Scientist: The target is a bacterial DUF4304 domain-containing protein: MKNKKIQTGKIFGKAAKETGFKGSGVTRYIEFPNYWLLVNHQKSFYSIHFYANVGLIYKELVDHTITEDELKNAFKGKSAIFPHVTFRIESCPGMPEDLTIQIGRAVENGQEERLENVLKEALTKLLSFMEKNYSRQDIRKMYEDKKLSAMILKEV

The starting minibinder is: MDLYDLFDAVFADDLPPEERIELYEEAKKTFKKALQSDDPEVRAEAKRVVKEIAAAFFSGDSDGDGEGSDPLDDIKWEMLAELAALI

Predicted starting complex, target first:
Amino acid sequence: MKNKKIQTGKIFGKAAKETGFKGSGVTRYIEFPNYWLLVNHQKSFYSIHFYANVGLIYKELVDHTITEDELKNAFKGKSAIFPHVTFRIESCPGMPEDLTIQIGRAVENGQEERLENVLKEALTKLLSFMEKNYSRQDIRKMYEDKKLSAMILKEV
Amino acid sequence: MDLYDLFDAVFADDLPPEERIELYEEAKKTFKKALQSDDPEVRAEAKRVVKEIAAAFFSGDSDGDGEGSDPLDDIKWEMLAELAALI
């Protein structure tokens, strides 16, 4: 039985806020010593599903103090700062292999509480991974070793 | 066809998937050439357009009423990942 269409953006934002991310829009952020960690809700072009994107902005690659406007606009093309590293949350090392299936099933079945819990668990695992405060060289090596599938700018 | 016309064509959703895949390959080749141009103004323009393509991709501004994931989004992701490595 098909349930009501759920507002995945609202559920994503609630999960992000409850796990410690700041902001109020489709891009939420939290600061670590080497980088800002961003998470972004992206609607699919052709379905009711969405993607959870992760971005890193390395402070050492930016010649100024990064503003909240730059963080929330990083994925929108209006910022001077595009994320230096971008990956889908399911690509984070340690993430369940069936994460996208769990998310898709919750969305298709209108299961708001299930979706929120899955997202909070994934965001918590992401935070645990990123609190290691990886250097640019660490992230580059993970990419080169194929342990992280990412968009990674040349300057990283 | 300039880089912005190619950008618009890549995001058009009124073509069959096979034709869209061919456009993604053509776009990838064209942007790679521009990003590696000897002309710094050509490289700067290409970087700007690639960032705009990425922004459009992450906006996800469709009226999505289907089911399941869209395999074309994976192909777009892979194209962008290859281009990002050059900027």
């Amino acid at each position: 039985m098909k349930n009501k269409k759920i507002q995945t953006g609202k559920i994503f934002g609630k999960a992000a806020k409850e796990t410690g991310f700041k902001g109020s829009g489709v891009t939420r952020y939290i600061e670590f010593p080497n980088y800002w960690l961003l998470v972004n809700h992206q609607k699919s072009f052709y379905s009711i599903h969405f993607y959870a994107n992760v971005g890193l902005i390395y402070k050492e690659l930016v010649d100024h103090t990064i503003t909240e406007d730059e963080l929330k606009n990083a994925f929108k093309g209006k910022s001077a700062i595009f994320p230096h590293v971008t990956f889908r949350i399911e690509s984070c090392p340690g993430m369940p292999e069936d994460l996208t299936i769990q998310i898709g099933r919750a969305v298709e079945n209108g299961q708001e509480e299930r979706l929120e819990n899955v997202l909070k668990e994934a965001l918590t695992k992401l935070l645990s991974f990123m609190e290691k405060n990886y250097s640019r060289q660490d992230i580059r090596k993970m990419y080169e070793d194929k342990k992280l599938s990412a968009m990674i700018l040349k300057e990283v | 066809m300039d880089l912005y016309d190619l950008f618009d064509a890549v995001f058009a959703d009124d073509l069959p998937p096979e034709e869209r895949i061919e456009l993604y390959e053509e776009a990838k080749k064209t942007f790679k050439k521009a990003l590696q141009s000897d002309d710094p103004e050509v490289r700067a323009e290409a970087k700007r357009v690639v960032k705009e393509i990425a922004a459009a991709f992450f906006s996800g501004d469709s009226d999505g009423d289907g089911e399941g994931s869209d395999p074309l989004d994976d192909i777009k992701w892979e194209m962008l990942a290859e281009l990002a490595a050059l900027i």

Colleague: Every structure here, and every gain, loss or lack of change, is computed rather than measured.

Scientist: What does F57I+A85W do to the binder?

Colleague: F57, in helix 3, hydrogen-bonds through its backbone to target Q42, while A85, in helix 4, grazes target I152 and K154. The variant comes out far behind the start in the prediction. It has no reliable placement on the target, so contacts cannot explain the loss, and neither mutation can be blamed alone.

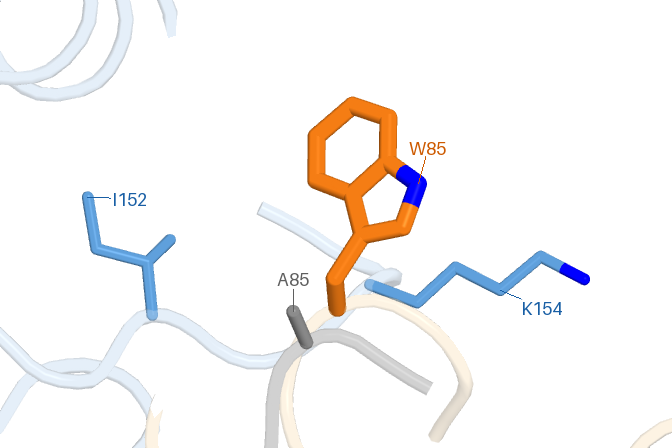
A85W is shown with the old side chain gray, the new one orange, and target I152 and K154 blue. In every panel, a dashed line is a polar contact in that particular model; the description keeps to bonds found in a majority of the models.

Scientist: What about G60H+S69H, in the binder's loop?

Colleague: G60 only brushes target Q42, K43 and F45, as S69 does target H49 and Y51. The pair is expected to enhance affinity and gives us the working design. H60 hydrogen-bonds to the backbone of target K43 and rests against F45, while H69 lies against target Y51 and hydrogen-bonds to it. Binder D63 also gains a salt bridge to target K43. Histidine's polar ring probably suits this aromatic, polar surface, though neither mutation is isolated.

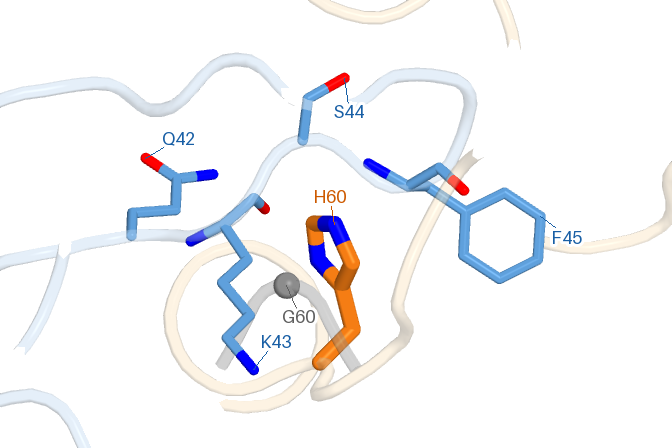
G60H is shown with target Q42, K43, S44 and F45.

Scientist: And G68Q, in the same loop?

Colleague: The glycine's backbone hydrogen-bonds to target S47. This variant comes out ahead in the prediction and is carried forward. Q68 loses that bond and only skims target S47, H49 and E108, while binder D70 shifts from target Y46 to F45. These contacts don't explain the gain.

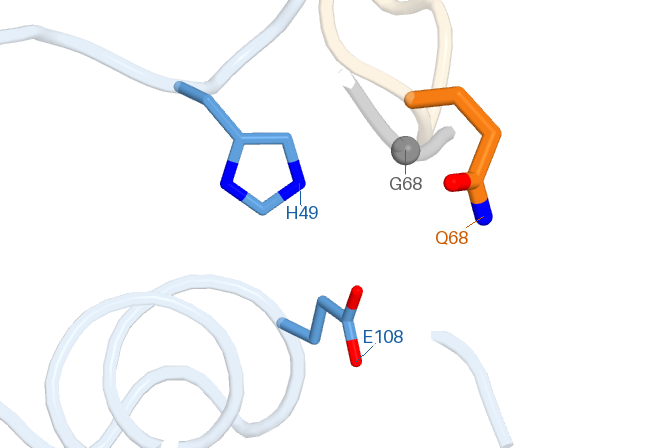
G68Q appears beside target H49 and E108.

Scientist: How does F58L fare, in helix 3?

Colleague: F58 nestles among target Q42, N53, F75, F82, T86 and M151. The mutation is expected to reduce affinity greatly, so the working design stands. Leucine keeps target F75, F82 and T86 but loses the others, and the binder's loop loses hydrogen bonds to target K5 and Y46. In this background, the smaller side chain may fill the site less well.

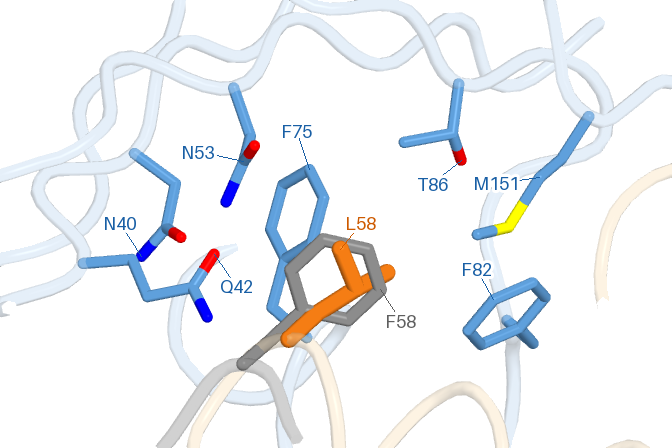
F58L is shown among target N40, Q42, N53, F75, F82, T86 and M151.

Scientist: What happens with K76F, in the binder's helix 4?

Colleague: That lysine has only glancing contact with target F45. The prediction puts the variant ahead, and it becomes the working design. F76 itself makes no lasting contact with the target. Elsewhere, binder Y24 gains a hydrogen bond to target Y46, the backbone of binder F58 bonds to target N40, and binder S59 meets the target's own K76, although binder H69 lets go of target Y51. The benefit may be indirect, through how the helices settle.

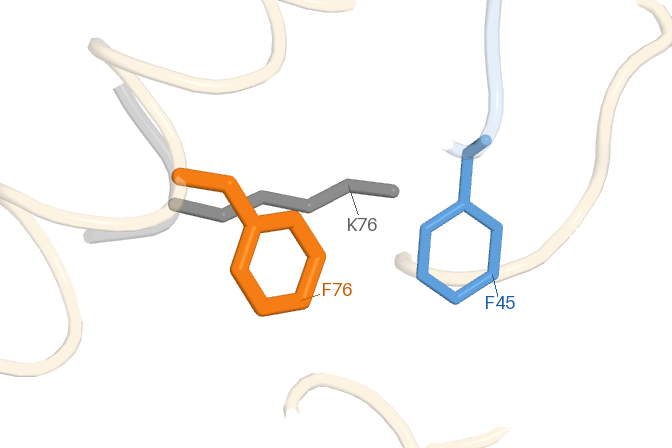
Binder mutation K76F is shown with target F45.

Scientist: And F58L on this working design?

Colleague: Here F58 contacts target N53, F75, F82, T86 and M151, with its backbone bonded to N40. The variant comes out ahead in the prediction and is kept. Leucine gives up target N53 but holds the rest, including M151 and the N40 bond. Only K76F separates the two F58L variants, so it plausibly seats helix 3 in a way that suits leucine. A mutation's effect can reverse with its background.

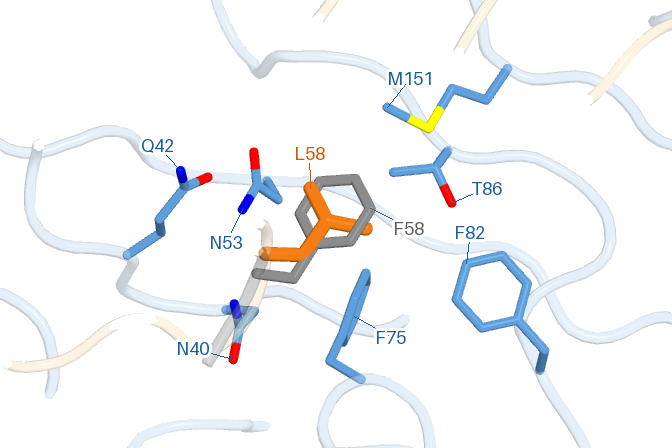
F58L is drawn with target N40, Q42, N53, F75, F82, T86 and M151.

Scientist: What does L80R do, in helix 4?

Colleague: L80 leans on target M151. A large reduction in affinity is expected, and leucine stays. The variant has no dependable bound arrangement to inspect, but a charged side chain probably suits this nonpolar contact poorly.

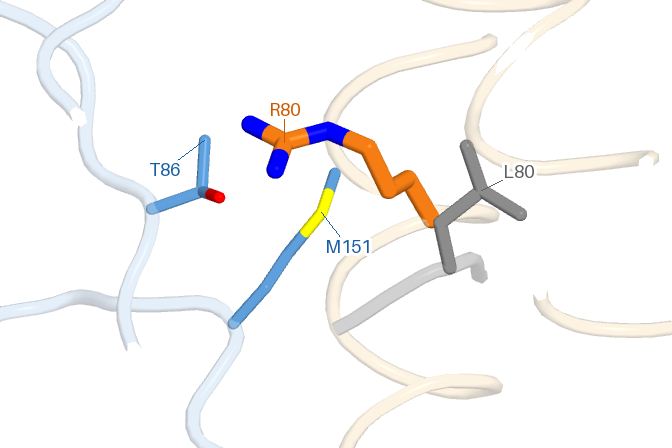
L80R is laid onto the earlier design's pose, beside target T86 and M151.

Scientist: How about F11L, in helix 1?

Colleague: F11 lies against target F45. The variant comes out about level in the prediction and is not adopted. Leucine hardly reaches F45, which suggests this particular contact contributes little.

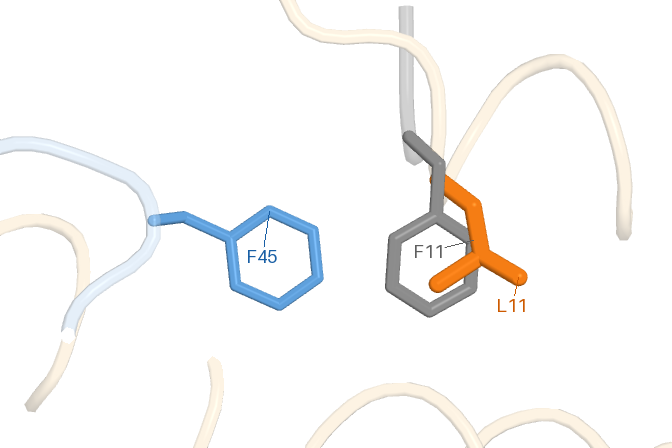
F11L appears with target F45.

Scientist: What comes of D61Q+W77F?

Colleague: D61, in the loop, grazes target K43, and W77, in helix 4, sits against target F87, R88 and M151. Affinity is expected to stay about the same, so the working design is unchanged. Q61 reaches target V26 and hydrogen-bonds to H41, while F77 keeps the tryptophan's partners. However, binder H60 loses a hydrogen bond to the backbone of target K43, and other contacts shift, so gains and losses may cancel.

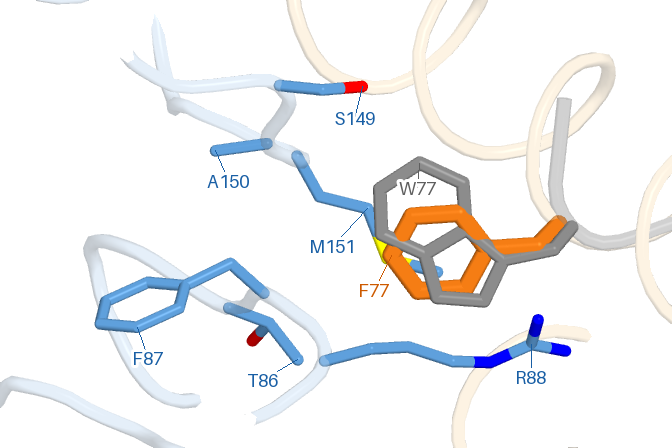
W77F is shown with target F87, R88, M151 and their neighbors.

Scientist: And D70E+W77Y?

Colleague: D70, in the loop, rests on target Y46, and W77 again meets target F87, R88 and M151. This pair comes out behind in the prediction and is dropped. E70 moves to target H49 and hydrogen-bonds to S47, while Y77 bonds to the backbone of target T86 but loses F87. Binder L58 also loses target T86, and binder D63 sits less snugly against target K5 and K43. The new bonds may not repay the lost packing, though either mutation could be responsible.

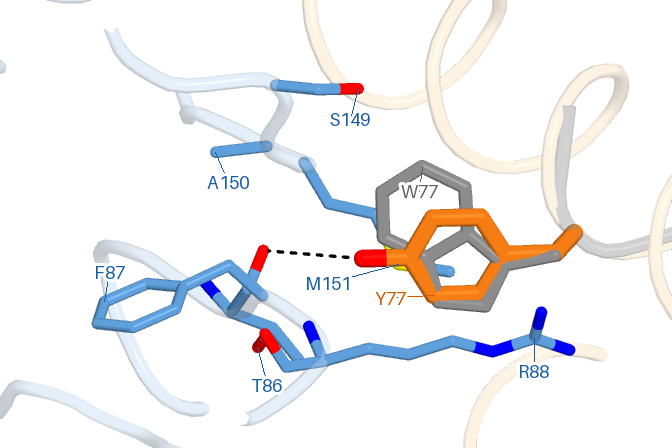
W77Y is shown with target T86, F87, R88, M151 and their neighbors.

Scientist: What about the loop charges, with E67K+Q68E?

Colleague: The backbone of E67 hydrogen-bonds to target H49, and Q68 skims target S47, H49 and E108. The prediction is roughly a tie, and neither mutation is kept. K67 preserves the backbone bond and E68 remains peripheral, so these side chains probably matter little to the contacts.

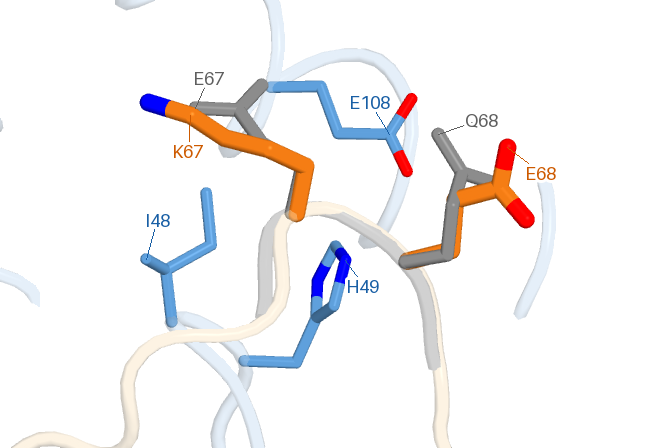
E67K+Q68E appears with target I48, H49 and E108.

Scientist: How does D70S fare?

Colleague: The aspartate lies against target Y46. Expected affinity hardly moves, and the working design keeps D70. Serine makes the same contact, suggesting that it needs no negative charge.

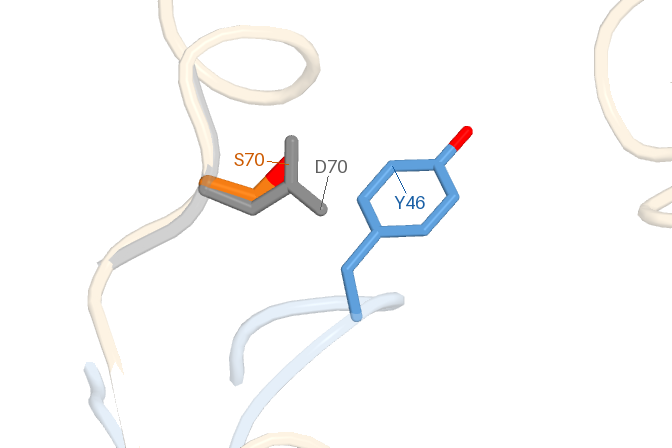
D70S is drawn beside target Y46.

Scientist: What does A81T do, in helix 4?

Colleague: A81 sits against target M151. The variant comes out about even in the prediction and is set aside. Threonine only brushes target A150 and M151, so its added bulk seems to bring no useful contact.

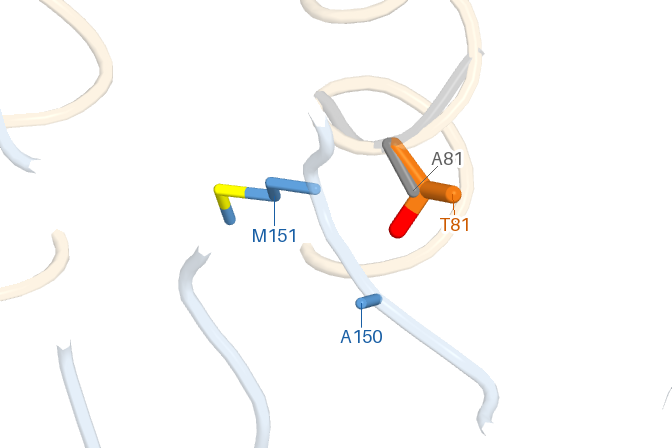
A81T is shown with target A150 and M151.

Scientist: And R20V, in helix 2?

Colleague: R20 has just a faint contact with target Y46. The mutation is expected to reduce affinity, so arginine stays. Valine's contact is similarly faint. Binder D63 loses packing against target K5, while binder D73 gains a hydrogen bond to the backbone of target F45. The contacts give no clear explanation.

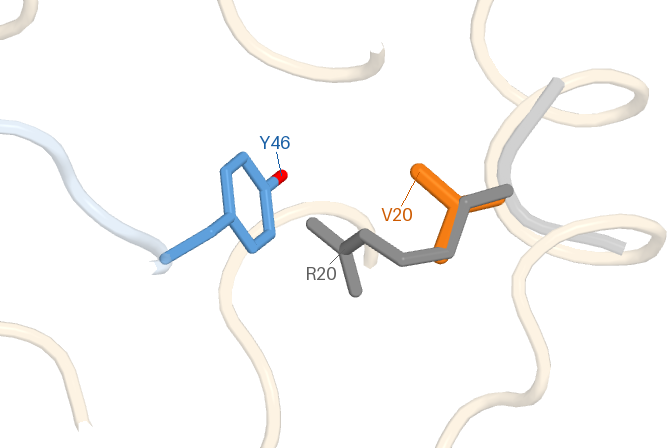
R20V appears with target Y46.

Scientist: What happens with A81Q?

Colleague: The alanine, as before, touches target M151. This variant comes out level in the prediction and is not taken up. Glutamine hydrogen-bonds to target S149 and the backbone of A150, and lies along A150 and M151, but binder L58 loses its hold on M151. That trade may offset the new bonds.

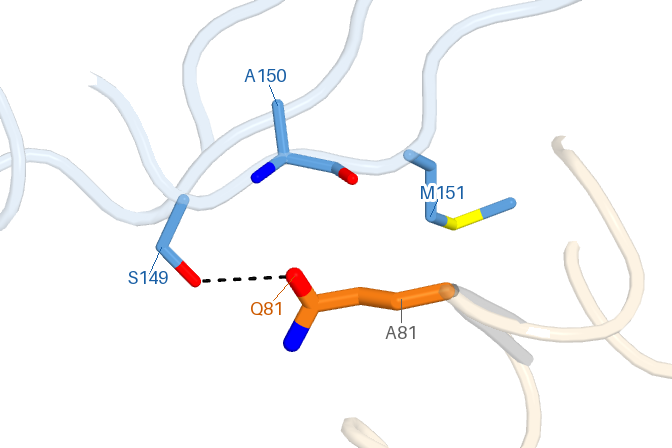
A81Q is shown with target S149, A150 and M151.

Scientist: Which design is best overall?

Colleague: The one carrying F58L+G60H+G68Q+S69H+K76F, which comes out far ahead of the start in the prediction: MDLYDLFDAVFADDLPPEERIELYEEAKKTFKKALQSDDPEVRAEAKRVVKEIAAAFLSHDSDGDGEQHDPLDDIFWEMLAELAALI

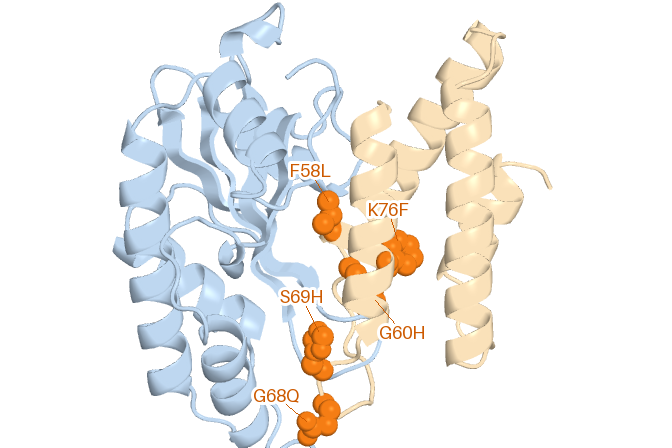
The whole final complex is shown with the target pale blue, the binder pale orange, and side chains that differ from the start as orange spheres.

Scientist: So what does this target want from a binder?

Colleague: The predictions favor nonpolar side chains around target M151. Binder L58 touches it along with target F75, F82 and T86, though leucine beats phenylalanine only with F76 in the binder. Binder L80, A81 and A84 also meet M151, as does an aromatic ring at 77 that extends to target F87 and R88. Beside them, binder D74 forms a salt bridge with R88.

Along target K43 to Y51, they favor hydrogen bonds and polar rings. Binder H60 engages target K43 and F45, and binder H69 is back on target Y51 in the final model, alongside binder D73. The acidic binder D63 pairs with target K5 and K43, while binder G64, G66 and E67 bond through their backbones.

The modelled interface tolerates F11L, D70S, A81T, A81Q and E67K+Q68E. The predictions argue against arginine at 80, valine at 20, and the pairs F57I+A85W and D70E+W77Y. They also suggest avoiding extra hydrogen bonds that come at the cost of packing around binder position 58.